# Mutating a minibinder against endopeptidase Spr

The target is the probable endopeptidase Spr from Gammaproteobacteria.

Target sequence: MRLRHLIAVALLLVLAGCSSHRAPPPSGKLSDPIYVLAQLKEQHRTWHGAPYRYGGMSRSGVDCSGFVLLTFQDRFNINLPRTTRQQANIGSPVSRTELMPGDLVFFKTGRGENGLHVGIYDADGNFLHASTSKGVMTSSLDSPYWKSAYWQSRRL

Starting binder sequence: QFSGIPKSERELEMMLYREYVRHRRELKRKQEEQGDSEEMRRYVEEEEERYLEELERIKEEWAQ

Structure prediction before any mutation:
């Protein structure tokens, strides 16, 4: 086989590997983005003013992975593992440009739970989370802070 | 062709989601033009909720 054919085959394999980043579509109760958005709006309203507390699992104090766990349990009947690190390993990877409502977004903040943070993607770059400084709120992936801290995303 | 009408629940869901995103982007542009006051933030939040409720109603009507 000529060198040009080996290079062409290698290039095709690289391109095919790059195309494998496409995430599967959301499924189950997460399949309807309007339904998910409505549930996230209701969750935000219900949890309004809830402060951050490391290890917390209630409206009087909740941490980032605890808020995600409780949201998925209560709104979607989906059981998630307790910690941010464990949550970062579930489901399928999804790229920043393919995010859909209900996807999990992960950050390396150097704060909170072993320097890791998690939130729930809303729409148009926004995510719902328990902020270490402000409690339960919506933030933007496009803000300088969250853009620089962004690590990965997962689809359940 | 008369292609604007969704032929399945999935097509409707994605159409409504795209409309929600378009509407949110419009609100962001308005907020950028008029400033990020507390009044503007409240307006945007209320309008997003109102629009989402409207889209939910449209889906419910389509299912009938």
């Amino acid at each position: 086989m000529r060198l040009r054919h080996l290079i062409a085959v290698a290039l095709l394999l690289v391109l095919a590997g790059c195309s494998s980043h496409r995430a599967p579509p959301p499924s189950g109760k997460l399949s309807d983005p309007i339904y998910v958005l409505a549930q996230l709006k209701e969750q935000h309203r219900t949890w309004h003013g809830a402060p951050y507390r490391y290890g917390g699992m209630s409206r009087s104090g909740v941490d980032c992975s605890g808020f995600v766990l409780l949201t998925f349990q209560d709104r979607f009947n989906i059981n998630l593992p307790r910690t941010t690190r464990q949550q970062a390993n579930i489901g399928s990877p999804v790229s920043r440009t393919e995010l859909m409502p209900g996807d999990l977004v992960f950050f390396k903040t150097g704060r909170g739970e072993n320097g890791l943070h998690v939130g729930i993607y809303d729409a148009d770059g926004n995510f719902l989370h328990a902020s270490t400084s402000k409690g339960v709120m919506t933030s933007s992936l496009d803000s300088p802070y969250w853009k620089s801290a962004y690590w990965q995303s997962r689809r359940l | 062709q008369f292609s604007g009408i969704p032929k399945s629940e999935r097509e409707l869901e994605m159409m409504l989601y795209r409309e929600y995103v378009r509407h949110r982007r419009e609100l962001k542009r308005k907020q950028e033009e008029q400033g990020d006051s507390e009044e503007m933030r409240r307006y945007v939040e209320e309008e997003e909720e109102r629009y989402l409720e409207e889209l939910e109603r449209i889906k419910e009507e389509w299912a009938q």

All structures and outcomes here come from computational prediction, and no binding was measured.

## Step 1: Tyr20→His, Lys28→Asp, Leu52→Asn, Lys59→Met

In the binder's first helix, Tyr20 rests against target Leu37 and Ala123, and Lys28 forms a salt bridge with target Asp124. In its second, Leu52 covers target Ile34, Leu37 and Ala38, and Lys59 pairs with target Asp32.

The predicted interaction loses much of its strength against the starting design, which remains the baseline. No reliable binding geometry emerges. Likely costs include polar groups on a hydrophobic patch and an acid in place of a base beside target Asp124.

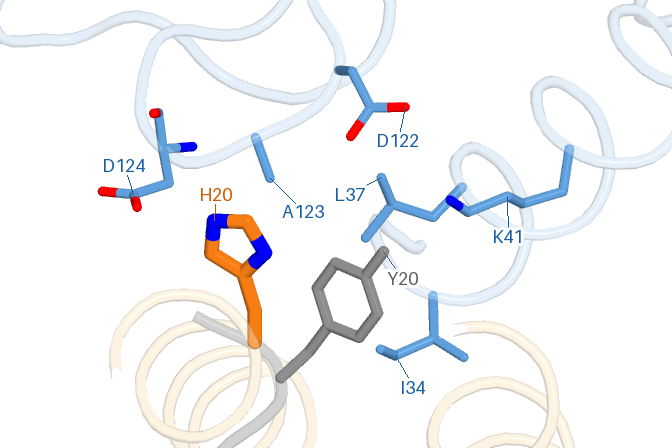
Tyr20→His overlaid on the earlier pose near target Leu37 and Ala123, with the old side chain gray, the new one orange and target residues blue. These views use one predicted model apiece and draw its polar contacts as dashes; a bond that most other predictions lack is treated as absent in the text.

## Step 2: Tyr20→Phe, Glu45→Asp, Glu49→Asp, Glu56→Leu

Tyr20 is the ring beside target Leu37. On the second helix, Glu45 and Glu49 have no steady partners, and Glu56 only grazes target Ile34 and Ala38.

Our model suggests that these mutations enhance recognition, and the variant becomes the baseline. In a shifted pose, both new aspartates form salt bridges with target Lys41 and Arg45, Leu56 meets target Ile34, and Phe20 retains target Leu37. Charge pairing and hydrophobic cover may both contribute.

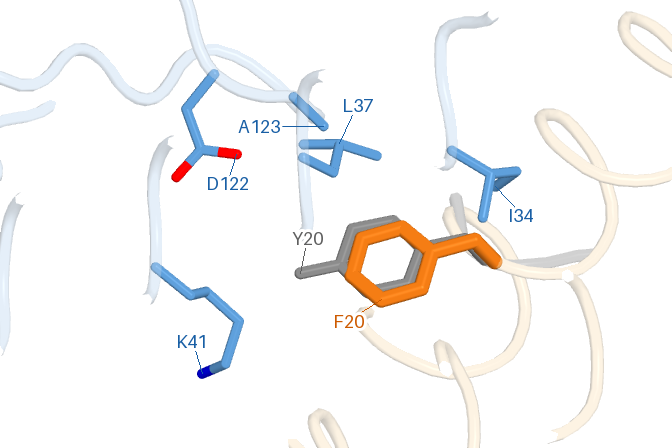
Tyr20→Phe among target Ile34, Leu37 and Ala123.

## Step 3: Asp49→Tyr, Leu52→Asn, Lys59→Tyr

Binder Asp49 bridges target Lys41 and Arg45, Leu52 sits on the target helix carrying Ile34 and Ala38, and Lys59 pairs with target Asp32.

The variant is expected to bind far more weakly than the baseline and is dropped. The model cannot place it with confidence. Lost charge pairs may contribute, as may an asparagine that is costly to strip of water against nonpolar neighbours.

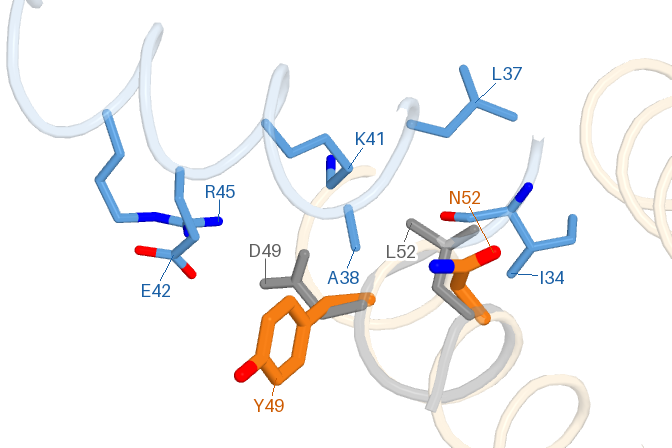
Leu52→Asn and Asp49→Tyr overlaid on the earlier pose near target Ile34, Ala38, Lys41 and Arg45.

## Step 4: Phe2→Leu, Arg10→His, Glu13→His, Arg22→Lys

Binder Arg10 hydrogen-bonds to the backbone of target Ser31, while Glu13 lies against the like-charged target Asp32. Phe2 and Arg22 make no lasting contact.

The modelled interface binds no differently, so the baseline stays. The pose shifts, and His13 takes over the hydrogen bond while touching target Asp32 and Pro33. His10 merely brushes target Pro25. The gain and loss may cancel.

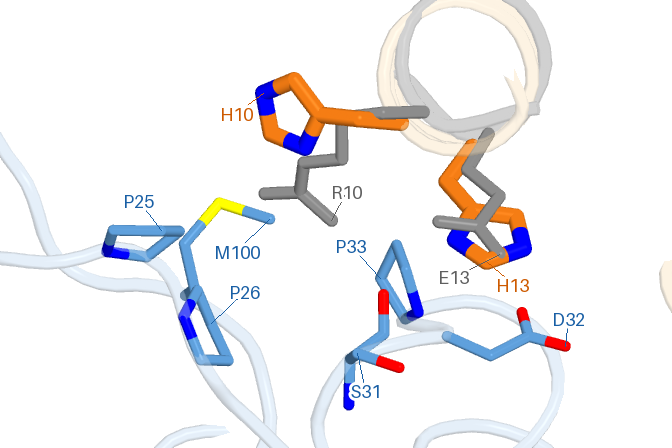
Glu13→His and Arg10→His beside target Pro25, Ser31, Asp32 and Pro33.

## Step 5: Val21→Arg, Arg25→Asn, Leu55→Ile, Lys59→Asn

Binder Val21 and Arg25 both touch target Asp124, the arginine through a salt bridge. Leu55 contacts target Ile34, and Lys59 pairs with target Asp32.

All told, the variant is predicted to bind much more weakly and is discarded. Ile55 keeps its contact and Arg21 gains a bridge to target Asp124, but the pose moves and the bridges from positions 25 and 28 disappear. Asn59 offers only a hydrogen bond. The relocated charge apparently cannot cover these losses.

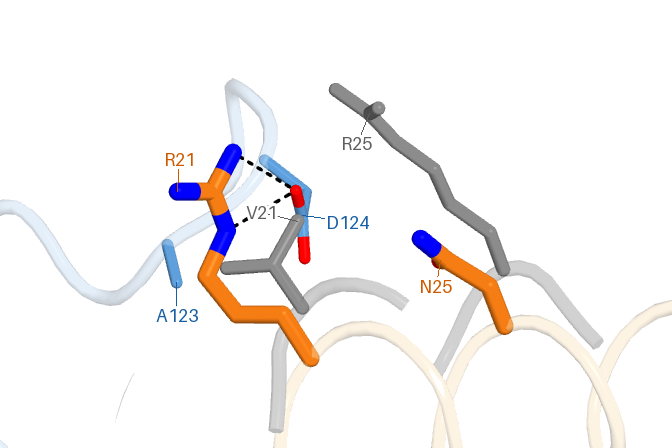
Val21→Arg and Arg25→Asn beside target Ala123 and Asp124.

## Step 6: Glu13→Gln, Val21→Glu, Asp49→Glu, Leu56→Glu

Binder Glu13 adjoins target Asp32, Val21 touches target Asp124, Asp49 bridges target Lys41 and Arg45, and Leu56 covers target Ile34.

The computed interaction loses strength against the baseline, which stands. Gln13 relieves one repulsion, but Glu49 now approaches target Glu42 and Glu56 approaches target Asp32. Glu21 hardly reaches target Asp124, and binder Arg25 loses its bridge there. Misplaced negative charge is a likely cause.

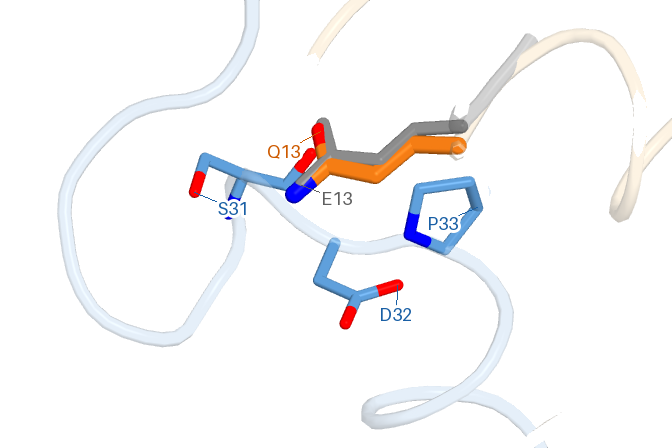
Glu13→Gln beside target Ser31, Asp32 and Pro33.

## Step 7: Glu13→Asp, Phe20→Tyr, Glu48→Asp, Lys59→Gln

Binder Glu13 and Lys59 both meet target Asp32. Phe20 lies against target Leu37, and Glu48 pairs with target Lys41.

Our model suggests that the set leaves recognition essentially unaffected, and the baseline is kept. In the shifted pose, Asp13 still faces a like charge, Tyr20 adds contact with target Ala123, Asp48 keeps its bridge, and Gln59 hydrogen-bonds to target Asp32. Largely conserved chemistry probably explains the tolerance.

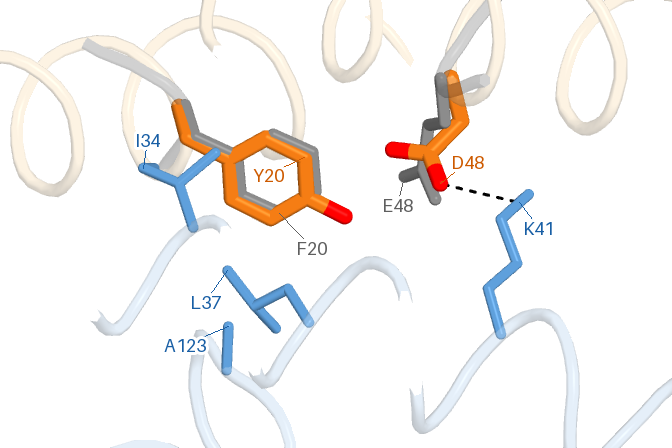
Phe20→Tyr and Glu48→Asp near target Leu37, Lys41 and Ala123.

## Step 8: Glu13→His, His23→Val, Leu52→Ile

Binder Glu13 sits by target Asp32, and His23 has no steady partner. Leu52 spans target Ile34, Leu37, Ala38 and Lys41.

Binding is expected to be on par with the baseline, which is retained. His13 again takes over the hydrogen bond to target Ser31, while Ile52 reaches only target Ala38 and Lys41. Relief of repulsion may be offset by the smaller hydrophobic footprint.

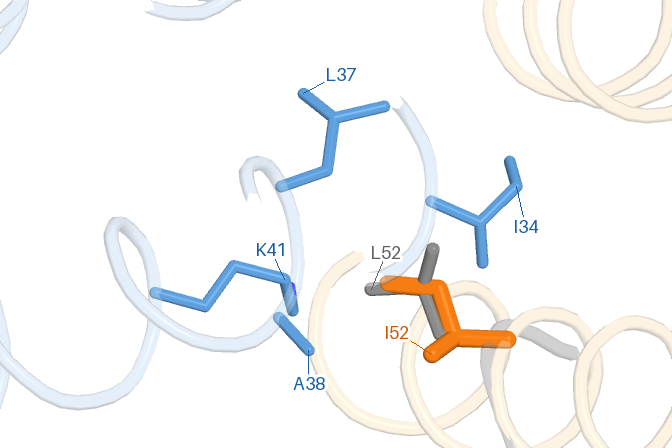
Leu52→Ile facing target Ile34, Leu37, Ala38 and Lys41.

## Step 9: Val21→Ala, Asp45→Glu, Leu52→Ile, Lys59→Asn

Binder Val21 touches target Asp124, Asp45 bridges target Lys41 and Arg45, Leu52 covers the patch around target Ala38, and Lys59 pairs with target Asp32.

The modelled interface binds far worse, leaving the baseline in place. Glu45 keeps its bridges, but Ala21 loses contact, Ile52 holds only target Ala38, and Asn59 trades a salt bridge for a hydrogen bond. Binder Lys28 also releases target Asp124. Losses on both helices probably add up.

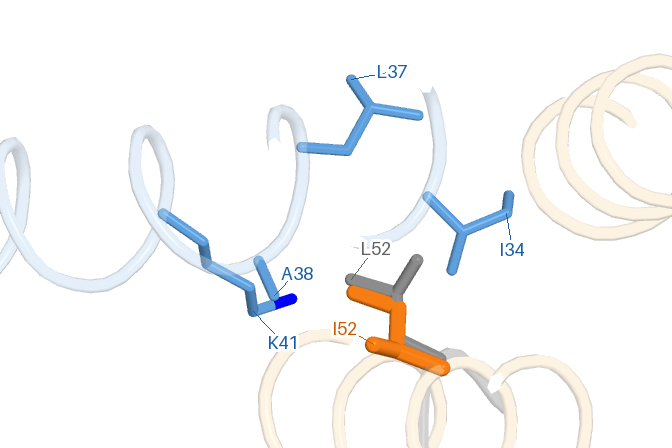
Leu52→Ile near target Ala38 and Lys41.

## Step 10: Glu13→Met, Lys28→His, Glu48→Tyr, Leu52→Met

Binder Lys28 and Glu48 form salt bridges with target Asp124 and Lys41, respectively. Glu13 adjoins target Asp32, and Leu52 lies on the hydrophobic patch.

Overall, the variant is expected to bind much more weakly and is set aside. His28 loses contact, and Tyr48 touches target Lys41 without complementing its charge. Met13 stays by target Asp32, while Met52 keeps only target Ile34 and Ala38. The broken charge pairs are plausible causes.

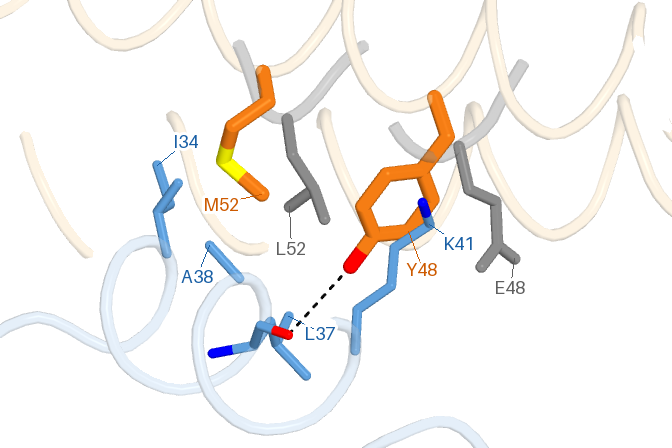
Leu52→Met and Glu48→Tyr against target Ile34, Ala38 and Lys41.

## Step 11: Phe20→Arg, Arg24→Lys, Arg25→Tyr, Leu56→Ala

Binder Phe20 and Leu56 cover target Leu37 and Ile34. Arg24 binds target Asp122 and the backbone of target Ala123, while Arg25 pairs with target Asp124.

The predicted interaction weakens sharply against the baseline, which carries on. With no dependable pose, the reasons are conjectural: hydrophobic cover shrinks, a charge pair goes, and lysine lacks arginine's broad hydrogen-bonding group.

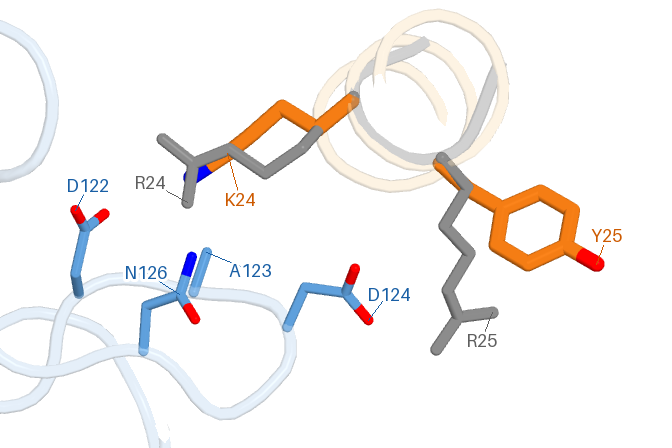
Arg25→Tyr and Arg24→Lys overlaid on the earlier pose near target Asp122, Ala123 and Asp124.

## Step 12: Tyr17→Asn, Val21→Asp, Asp49→Tyr

Binder Tyr17 nestles among target Pro33, Leu37, Met100, Pro101 and Ala123. Val21 touches target Asp124, and Asp49 bridges target Lys41 and Arg45.

Our model suggests that these mutations severely hinder recognition, so none is kept. The binder's placement becomes uncertain. Asparagine probably cannot fill the ring's nonpolar site, though an acid near target Asp124 and the lost bridges could matter as much.

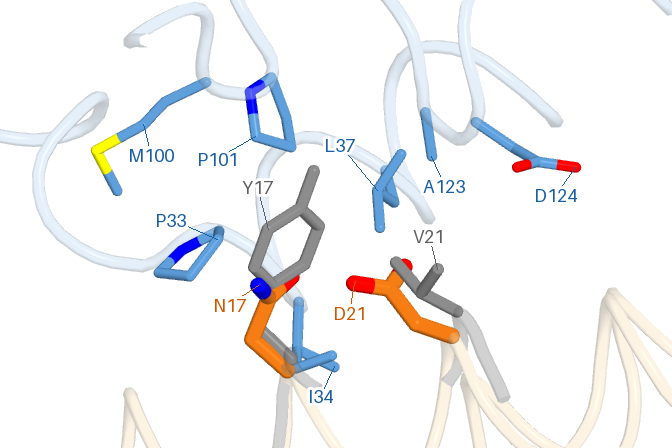
Tyr17→Asn and Val21→Asp near target Pro33, Leu37, Met100, Pro101 and Asp124.

## Step 13: Arg10→Leu, Arg25→Phe, Lys59→Gln

These basic binder residues engage the backbone of target Ser31 and the side chains of target Asp124 and Asp32, respectively.

The variant is predicted to bind more weakly than the baseline and is not adopted. The pose shifts, Leu10 and Phe25 find no steady partners, and Gln59 hydrogen-bonds to target Asp32. Because Gln59 and replacement of Arg10 each appeared in neutral variants, suspicion falls mainly on losing Arg25.

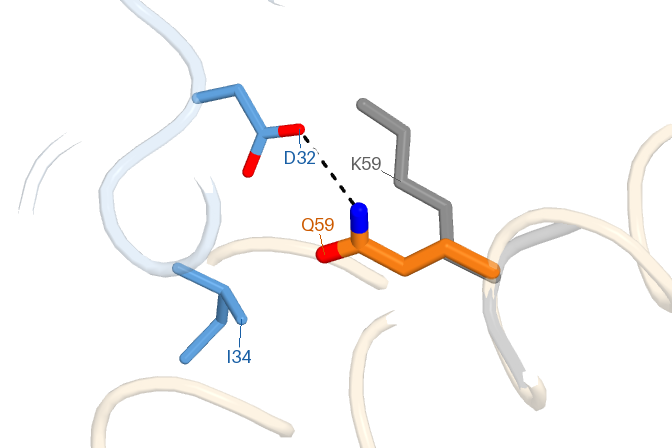
Lys59→Gln near target Asp32 and Ile34, with the old binder overlaid on the new pose.

## Step 14: Glu13→His, Leu16→Asn, Leu52→Ile

Binder Glu13 faces target Asp32, Leu16 skims target Ile34, and Leu52 spans target Ile34, Leu37, Ala38 and Lys41.

The modelled interface binds better, and this variant becomes the baseline. In a shifted pose, His13 hydrogen-bonds to the backbone of target Ser31 and lies along target Asp32 and Pro33. Asn16 settles against target Ile34, which Ile52 now also reaches. Step 8 shared His13 and Ile52 without a gain, so Asn16 may help seat them, but that variant also carried Val23.

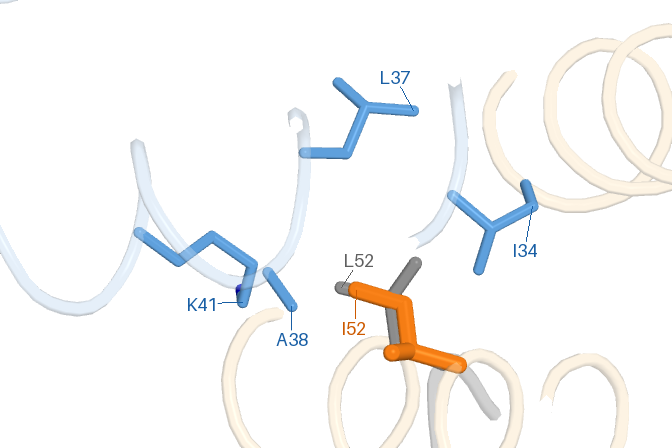
Leu52→Ile against target Ile34, Ala38 and Lys41.

## Step 15: Arg10→His, Glu11→Asp, Glu32→Arg

Binder Arg10 now leans on target Pro25. Glu11 and Glu32, also in the first helix, have no steady partners.

All told, the variant is predicted to bind no differently, and the baseline stays. His10 only brushes the proline, and the other new side chains remain unengaged. Binder Lys28 gains hydrogen bonds to target Asp124 and Asn126 without evident benefit. The mutated positions appear peripheral.

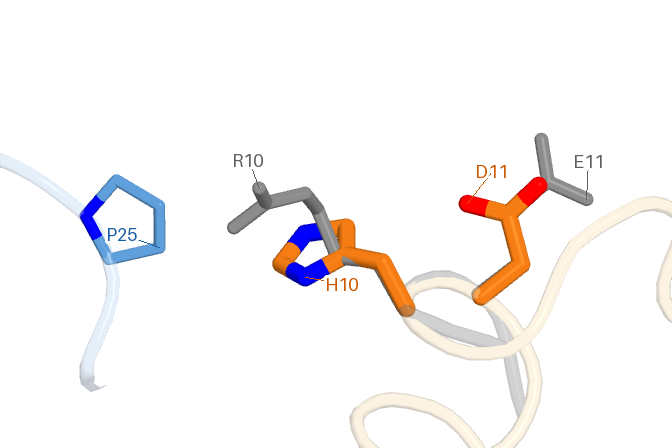
Arg10→His and Glu11→Asp near target Pro25.

## Step 16: His13→Tyr, Arg24→Trp, Arg25→Tyr, Asp49→Tyr

Binder His13 follows the target loop at Ser31. Arg24 and Arg25 pair with target Asp122 and Asp124, and Asp49 with target Lys41 and Arg45.

The computed interaction falls far below the baseline in strength, and the mutations are dropped. No trustworthy complex forms. Bulky neutral rings probably cannot replace complementary charges on both helices at once.

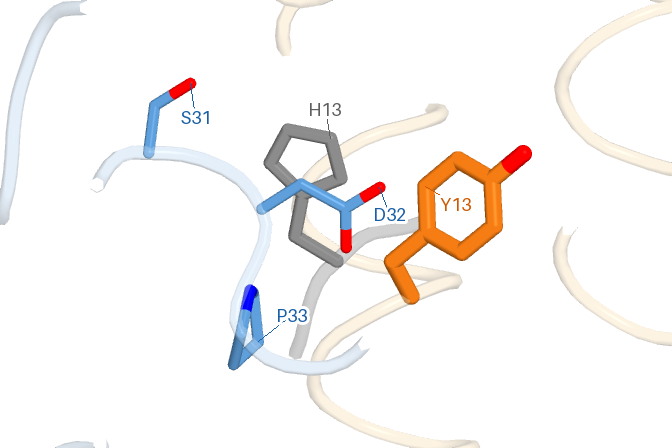
His13→Tyr overlaid on the earlier pose beside target Ser31, Asp32 and Pro33.

## Step 17: Phe2→Leu, Ser37→Thr, Glu39→Ala

Binder Phe2 and Ser37 lie in loops, and Glu39 in the second helix. None contacts the target steadily.

Our model suggests that the mutations do not affect recognition, and the baseline is unchanged. The replacements are equally unengaged, which likely explains the result.

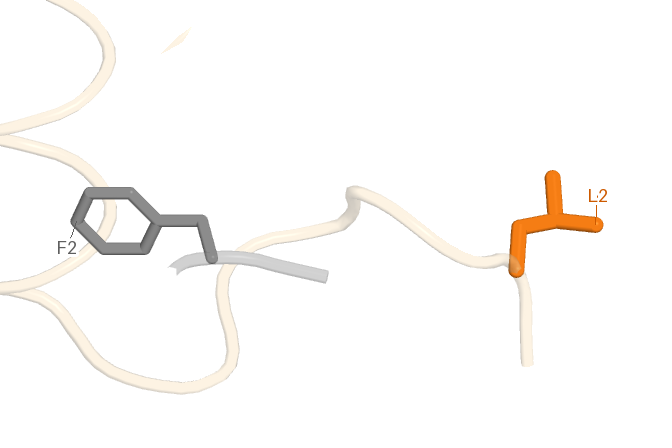
Phe2→Leu with the old binder overlaid on the new pose and no target residue close enough to draw.

## Step 18: Arg24→Tyr, Asp49→Phe, Lys59→His

Binder Arg24 pairs with target Asp122, Asp49 with target Lys41 and Arg45, and Lys59 with target Asp32.

The variant is expected to bind far more weakly than the baseline and is discarded. Its position on the target is unresolved. Every variant with an aromatic residue at 49 has lost a well-defined pose, suggesting that the site prefers an acid, although that change never came alone.

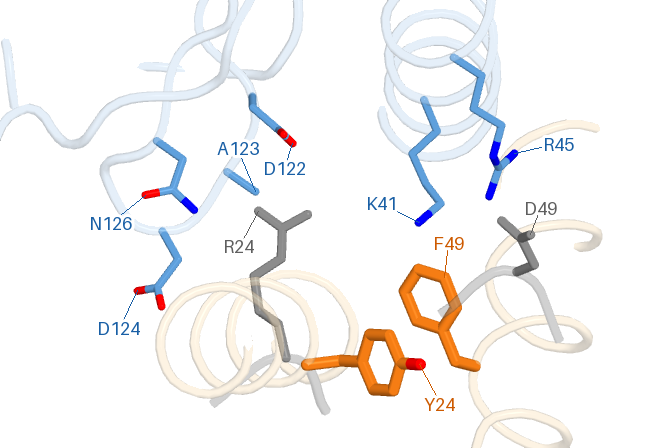
Arg24→Tyr and Asp49→Phe overlaid on the earlier pose near target Lys41, Arg45, Asp122 and Asp124.

## The resulting design

The best design comes from step 14 and carries Glu13→His, Leu16→Asn, Tyr20→Phe, Glu45→Asp, Glu49→Asp, Leu52→Ile and Glu56→Leu. It is predicted to bind better than the starting design, with a confidently modelled interface.

Final binder sequence: QFSGIPKSERELHMMNYREFVRHRRELKRKQEEQGDSEEMRRYVDEEEDRYIEELLRIKEEWAQ

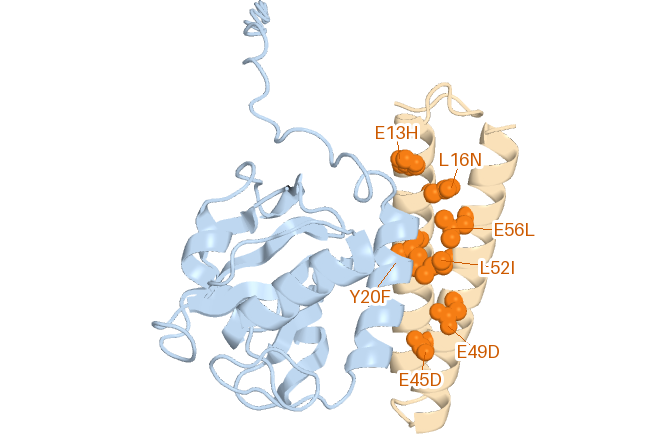
The final complex, with the target pale blue, the binder pale orange and side chains that differ from the start as orange spheres.

## What the target wants from a binder

The predictions favor a hydrophobic centre flanked by matched charges. Binder Tyr17 occupies the site lined by target Pro33, Leu37, Met100 and Pro101. Phe or Tyr at 20, Leu or Ile at 52, and leucines at 55 and 56 cover the patch formed by target Ile34, Leu37 and Ala38.

Around it, they favor binder Arg24, Arg25 and Lys28 facing target Asp122 and Asp124, with Val21 alongside, and acids at 45, 48 and 49 facing target Lys41 and Arg45. Near target Asp32, the best design uses His13 and Lys59, although Gln59 can be tolerated. It also places Asn16 against target Ile34.

The predictions disfavor rings in place of the salt-bridging residues, small polar side chains at 17 or 52, and acids at 21, 28 or 56. Since mutations always came in groups, these preferences are inferred from combinations.